The target was the DUF6634 family protein from Sulfitobacter.

Target sequence: MNNKIPFPRYQQLFDRSIIAFRAALEGSVAEDDEDTPSLDGYLHVLQGRKLYLSGWVTNHPRHEDTIICTSMLIHVTHDARWARTLSRWYRLETPRRIDTSQVFPEVSVSSYCPTIGLDGIGVPLRVARTVMGQRPAELARLALANGFDSSATILAHIEKSWPPQA

Starting binder sequence: SLEEITRKAIRRLRAAFERFKKDPSITEEEKEKALDNIYEDYMQERSEYEEKNGLLAKSLEEGLE

Backbone model:
């Protein structure tokens, strides 16, 4: 097998990520409230290097109100009112309380995301922002290492403007 | 295993919070640094496991929401 041959899974990851990075840099979709789902009681969940949101979703185009786990979290706006995942923007309502001085920050992913089947841990926004800030460089290196030279070039350019100011 | 890596991080977090409760002299900055070390170790150990076992791209890509 040629190590530089693109794998469909990698290409999809890079393509979806680039779209989401660009959406976050533009910021325009976060201002459209009408069709944007809301997440309430939300939590930033780390599962290794994968970061996502869990929470109670409302106004979702394809789901009744329920608890969901999102695709990879790409950006949370500076005011913490909006989040972009690989798939869409979410309006962020009230965060689930994580009190590092009094409350143990533990989350079982299996009760929120049965399709993933792996445990994760809840983290404060500060930790989430560190992970999100590192993402374009991380994906550029992954793309280059696996022979996706075009994606790696685009991701490296995105890194230079990352994270968004808003 | 992935479960063992996660349980290790949870045990370390629990131990850290117990220490914070018992020692009021620990500053908020010291608490954050201690927690950050645990988070960094967790991310590193899990990333290495996922990379070694060919799971990294899958774990990052999954999900439609």
């Amino acid at each position: 097998m040629n190590n530089k041959i693109p794998f469909p899974r990698y290409q999809q990851l890079f393509d979806r990520s680039i779209i989401a990075f660009r959406a976050a840099l533009e910021g325009s979709v976060a201002e459209d409230d009408e069709d944007t789902p809301s997440l309430d009681g939300y939590l930033h969940v780390l599962q290794g290097r994968k970061l996502y949101l869990s929470g109670w979703v409302t106004n979702h185009p394809r789901h009744e109100d329920t608890i969901i786990c999102t695709s990879m979290l790409i950006h949370v706006t500076h005011d913490a009112r909006w989040a972009r995942t690989l798939s869409r923007w979410y309006r962020l309502e009230t965060p689930r309380r994580i009190d590092t001085s009094q409350v143990f920050p533990e989350v079982s992913v299996s009760s929120y995301c049965p399709t993933i089947g792996l445990d994760g841990i809840g983290v404060p926004l500060r930790v989430a922002r560190t992970v999100m800030g590192q993402r374009p460089a991380e994906l550029a290196r992954l793309a280059l290492a696996n022979g996706f030279d075009s994606s790696a070039t685009i991701l490296a350019h995105i890194e230079k403007s990352w994270p968004p100011q808003a | 295993s992935l479960e063992e890596i996660t349980r290790k991080a949870i045990r370390r977090l629990r131990a850290a919070f117990e220490r914070f409760k018992k020692d009021p002299s620990i500053t908020e900055e010291e608490k954050e640094k201690a927690l950050d070390n645990i988070y960094e170790d967790y991310m590193q150990e899990r990333s290495e496991y996922e990379e070694k076992n060919g799971l990294l791209a899958k774990s990052l890509e999954e999900g439609l929401e």

All structures and effects described here were computed, and none was confirmed by experiment.

The first trial, F17S in the binder's first helix, was predicted to be harmless. The phenylalanine had rested against target F104 and P105, whereas serine only grazed target S101 and Q102, and binder I10 lost its contact with target I121. The aromatic contact was apparently dispensable.

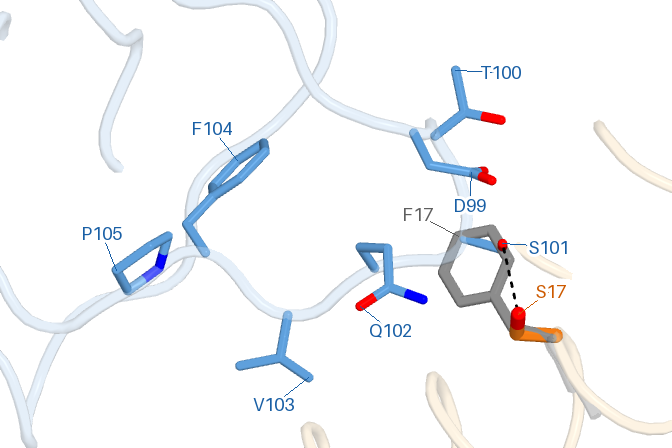
F17S near target S101, Q102, F104 and P105, with the old side chain in gray, the new one in orange and target residues in blue. In every panel, a dashed line is a polar contact in that particular model; the text goes by what most predictions agree on, which may be fewer bonds.

E50Y, in the second helix, was predicted to diminish binding. The glutamate had made no consistent contact with the target, yet with tyrosine the binder could not be placed reliably. No lost side-chain contact accounted for this result.

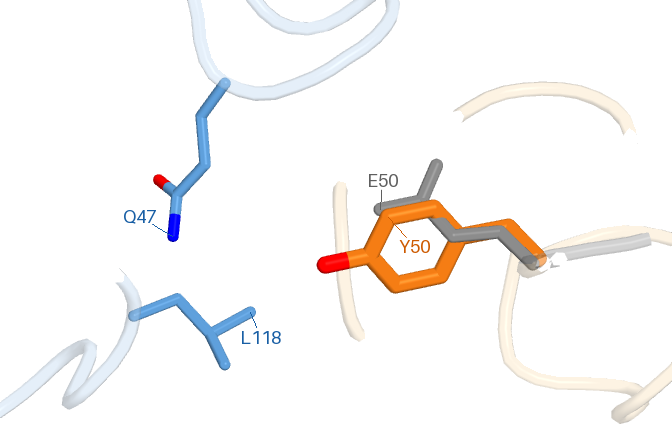
E50Y laid onto the earlier design's pose, near target Q47 and L118.

The pair E32L+Y42A was computed to be strongly unfavorable and left the binding pose uncertain. Binder E32 had formed a salt bridge with target R126, while binder Y42 had lain against target L46, Q47, G48 and I121 and hydrogen-bonded to the G48 backbone. Leucine has no charge and alanine has neither ring nor hydroxyl, so either loss could have mattered.

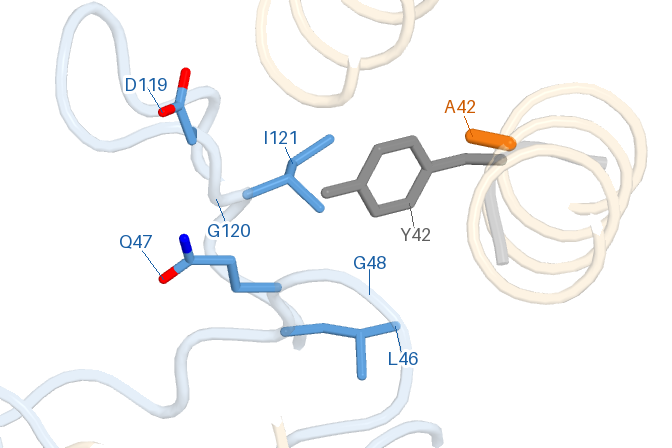
Y42A beside target L46, Q47, G48 and I121.

M43Y was predicted to be harmful. Methionine had nestled against the hydrophobic target residues L46 and V131, but tyrosine yielded no dependable pose. A rigid ring may have fitted poorly where a flexible chain could adapt.

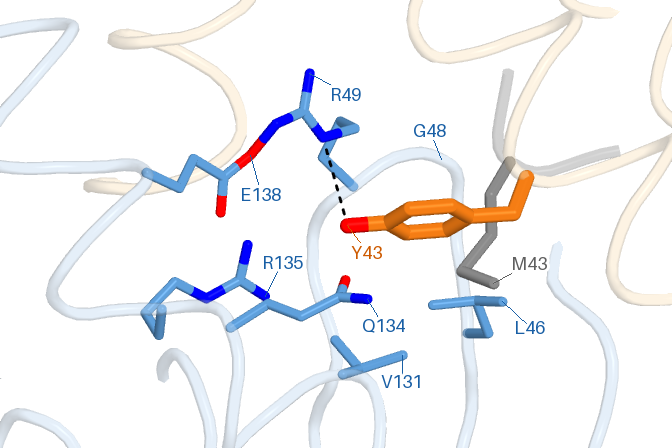
M43Y among target L46, R49, V131 and R135.

At the same position, M43H was predicted to diminish binding sharply. The complex again became uncertain. Histidine is both rigid and polar, which plausibly made it an even poorer partner for target L46 and V131.

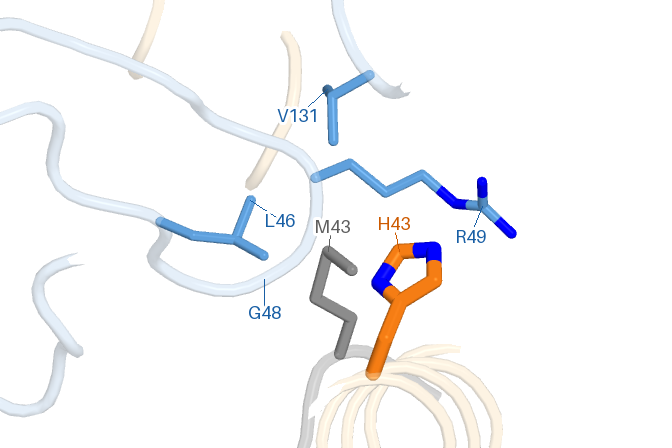
M43H near target L46, G48, R49 and V131.

F17Q was computed to be neutral. Glutamine gave up the contacts with target F104 and P105 without finding a lasting replacement, and binder I10 again lost touch with target I121. As with serine, removing the ring seemed to cost little.

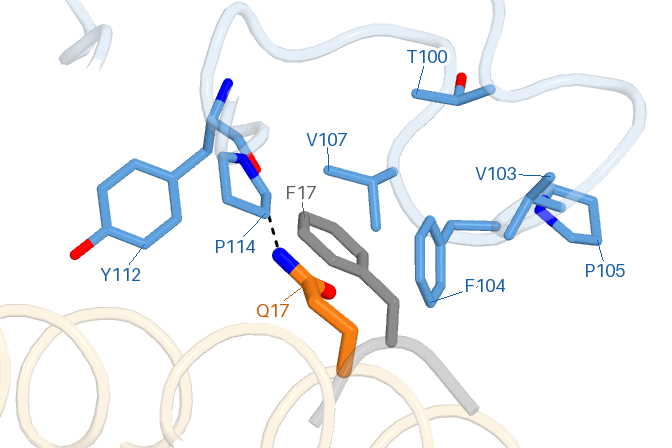
F17Q near target V103, F104 and P105.

F17R was predicted to boost binding and became the parent sequence. In place of the ring's contacts with target F104 and P105, arginine lay against target S101 and hydrogen-bonded to its backbone. Its long reach may have allowed a bond that neither serine nor glutamine had made.

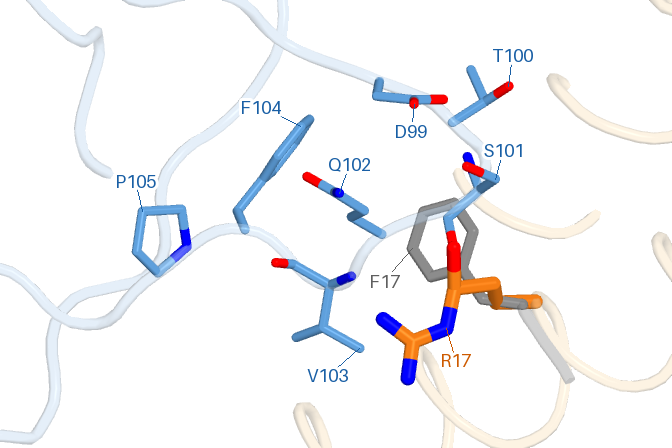
F17R beside target S101, F104 and P105.

In the second helix, R46Y was computed to be favorable and joined R17 in the parent sequence. Tyrosine kept the arginine's contacts with target Q47 and G48 but dropped its hydrogen bond to the target D119 backbone. The pose shifted: binder S59 gained a hydrogen bond to target K50, and binder L60 left target R49 for F7 and Y10. Binder Y39 and A57 lost contact with target P124 and Y10, respectively. The benefit may have come from this rearrangement as much as from the ring itself.

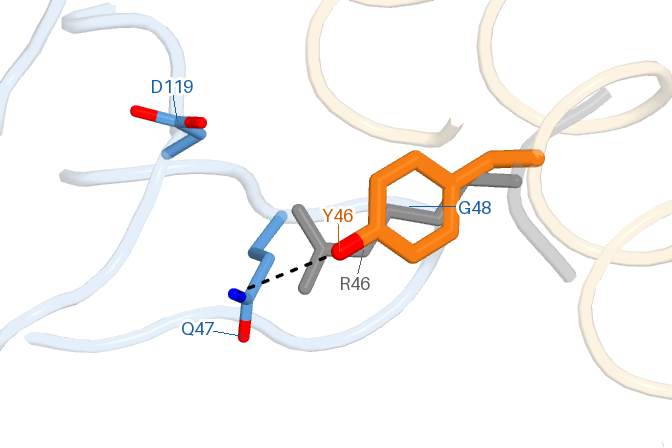
R46Y beside target Q47, G48 and D119.

Y46F, which removed only the hydroxyl, was predicted to be harmful. Phenylalanine still touched target Q47 and G48, although binder L60 lost its contact with target F7. The comparison suggested that the hydroxyl mattered, but the local contacts did not show why.

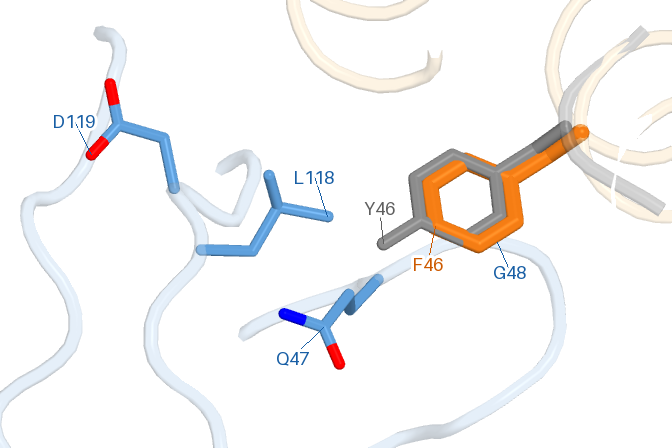
Y46F near target Q47, G48 and D119.

Together, R14M+E50T were predicted to be harmless. Binder R14 had only brushed target E106, and binder E50 had by now formed a salt bridge with target K50; neither replacement held a stable contact. The third helix traded interactions, with E61 bonding to target K50 and E62 to target M72, while S59, L60 and G63 lost contacts. These exchanges may have offset one another, and the parent sequence was kept.

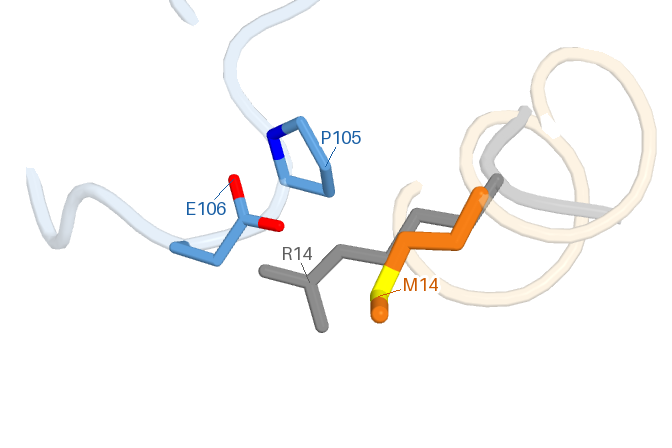
R14M near target P105 and E106.

E50R+E62P was computed to be highly unfavorable. Both binder glutamates had formed salt bridges with target K50. Arginine found no lasting partner, proline settled against target L13 and L86, and the pose moved, taking binder L60 off target F7 and Y10. Lost charge pairing or proline's disruption of the third helix could have been responsible, but the trial did not separate the mutations.

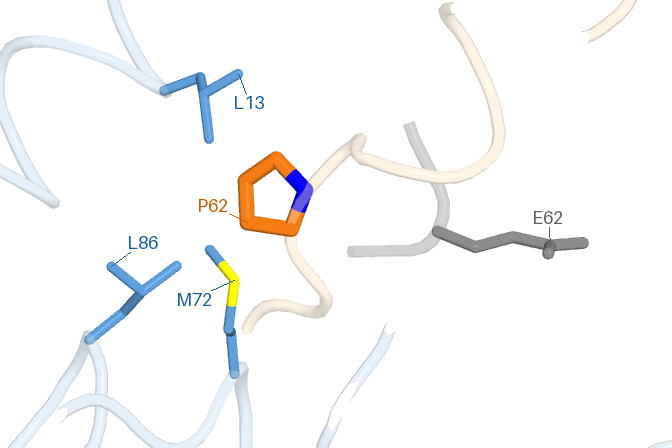
E62P near target L13, M72 and L86, with the old binder laid onto the new pose.

The combination T6I+G63Q was predicted to be helpful, and both mutations entered the parent sequence. Threonine had skimmed target D119, G120 and I121, whereas isoleucine sat against D119. Glutamine preserved the glycine's backbone hydrogen bond with target M72 and added side-chain contact with target K50 and M72. Binder L64 reached target F7 but lost its bond to target R16, and binder S59 lost its bond to target K50. Fuller packing was a plausible explanation, though neither mutation could be credited alone.

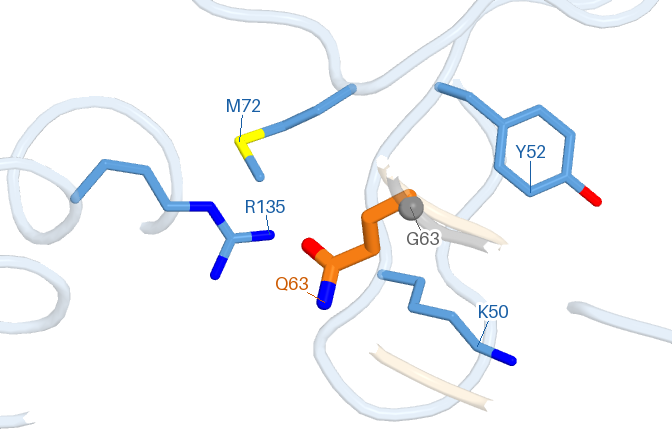
G63Q near target K50, Y52 and M72.

E62Q left predicted binding essentially unchanged and was not retained. The salt bridge to target K50 became a hydrogen bond, and binder S59 bonded to that lysine again. A neutral polar partner seemed sufficient here.

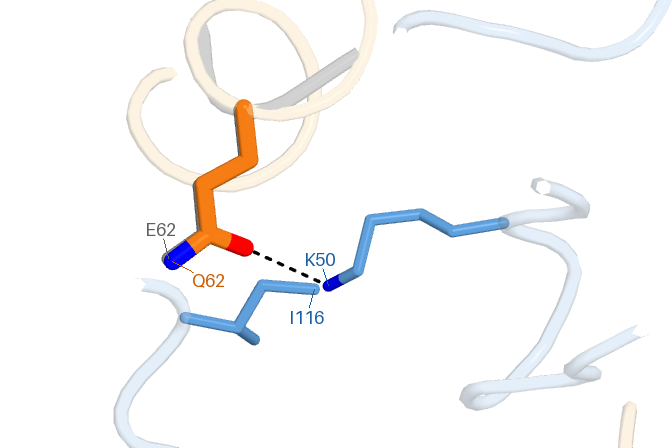
E62Q near target K50 and I116.

I6S+M43V was predicted to diminish binding. Serine stayed against target D119 and added a hydrogen bond to its backbone. Valine, however, touched only target R49, where methionine had also reached target L46 and V131. New contacts with target L118 and D119 did not compensate, and binder E65 lost its salt bridge with target R9. The shorter reach at position 43 may have hurt, although serine could also have contributed.

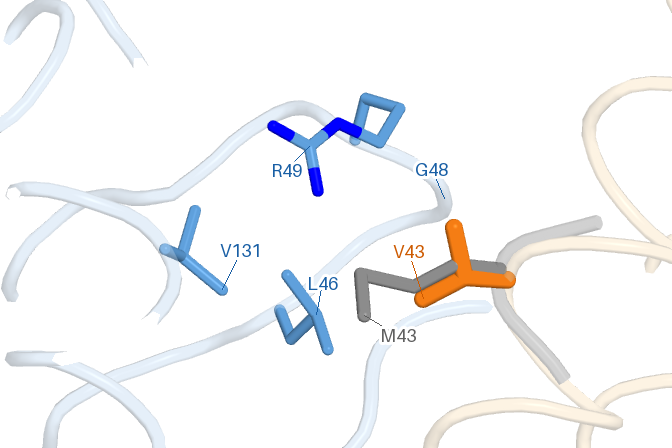
M43V near target L46, R49 and V131.

L13F, in the binder's first helix, was predicted to be very harmful. Leucine had scarcely met target I121, while phenylalanine pressed against both I121 and target Y112. The pose changed, bringing binder R17 and L35 to target Y112 but pulling binder Y42 away from target L46 and G48. The new contacts apparently came at the expense of more valuable ones.

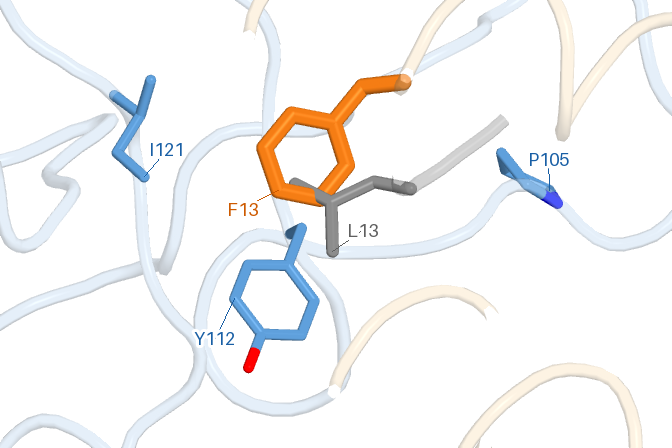
L13F near target P105, Y112 and I121.

Y46Q was computed to be unfavorable. In this parent sequence, the tyrosine hydrogen-bonded to target Q47 as well as lying against Q47 and G48. Glutamine touched the same residues but bonded to the G48 backbone instead, and the salt bridge from binder E65 to target R9 disappeared. Alongside the arginine and phenylalanine results, this suggested that the site preferred a ring and a polar tip together.

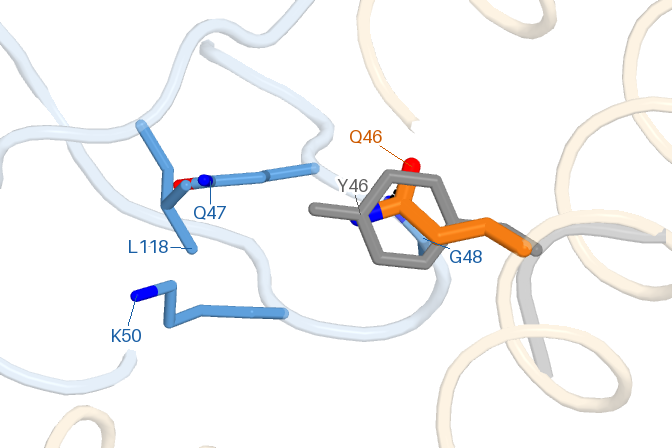
Y46Q beside target Q47, G48 and K50.

Y42I was predicted to diminish binding severely, and no trustworthy pose emerged. Tyrosine had hydrogen-bonded to the backbone of target L46 and G48 while contacting both and target I121. Isoleucine is hydrophobic but shorter, with no side-chain hydrogen bonding, so hydrophobicity alone seemed insufficient. This single mutation also showed that losing Y42 could have explained the earlier E32L+Y42A result.

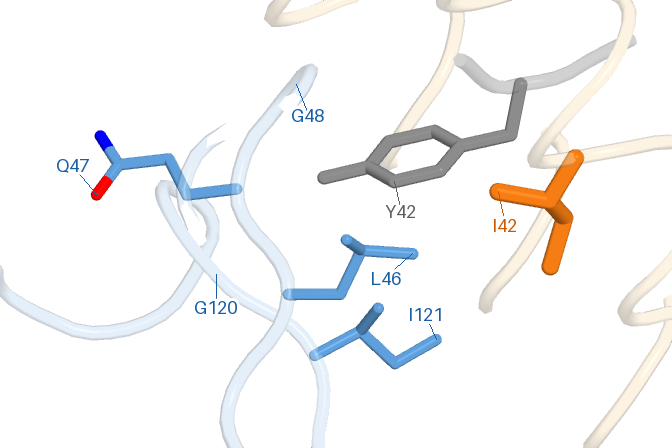
Y42I among target L46, G48 and I121.

At the binder's C-terminus, E65K was predicted to be harmless. The salt bridge with target R9 gave way to a faint contact with target S71, while binder Y46 gained a hydrogen bond to the target D119 backbone and binder L64 gained one to target R16. The terminal salt bridge appeared replaceable, and the parent sequence stayed as it was.

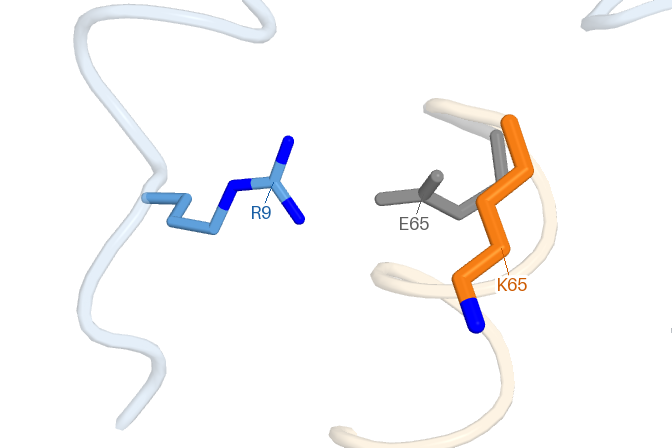
E65K near target R9.

The best design carried T6I+F17R+R46Y+G63Q. It had a confidently modelled interface and was predicted to bind far better than the starting design.

Final binder sequence: SLEEIIRKAIRRLRAARERFKKDPSITEEEKEKALDNIYEDYMQEYSEYEEKNGLLAKSLEEQLE

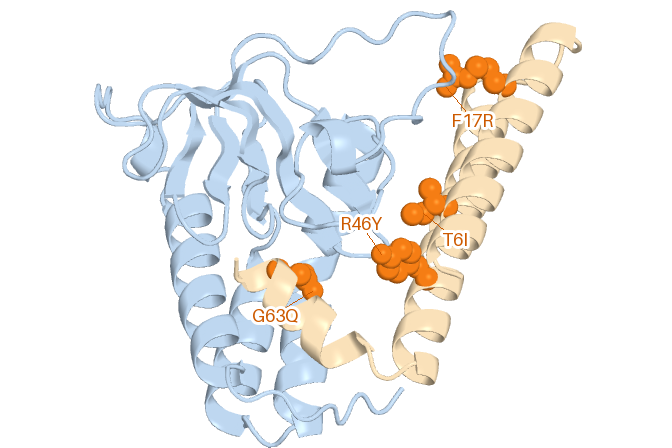
The final complex, with the target in pale blue, the binder in pale orange and the side chains that differ from the start as orange spheres.

For this target, the predictions favored an interface centered on the binder's second helix. They called for tyrosine at position 42 to bond to the backbone of target L46 and G48, flexible hydrophobic methionine at 43 to reach target L46 and V131, and tyrosine at 46 against target Q47 and G48. Binder E32 and D36 paired with target R126, and binder Y39 covered target V123 and V127, though these were never tested individually.

Around that core, the predictions favored I6 and Q63 as a pair, an acidic or neutral polar residue at 62 facing target K50, and arginine at 17, although its contact with target S101 was not evident in the final model. Binder L60 and L64 supplied hydrophobic contacts around target F7, while position 65 tolerated a charge reversal. The predictions argued against replacing Y42, putting tyrosine or histidine at 43, or phenylalanine or glutamine at 46. They also disfavored adding an aromatic ring at binder position 13 or 50, and the pairs E50R+E62P and I6S+M43V.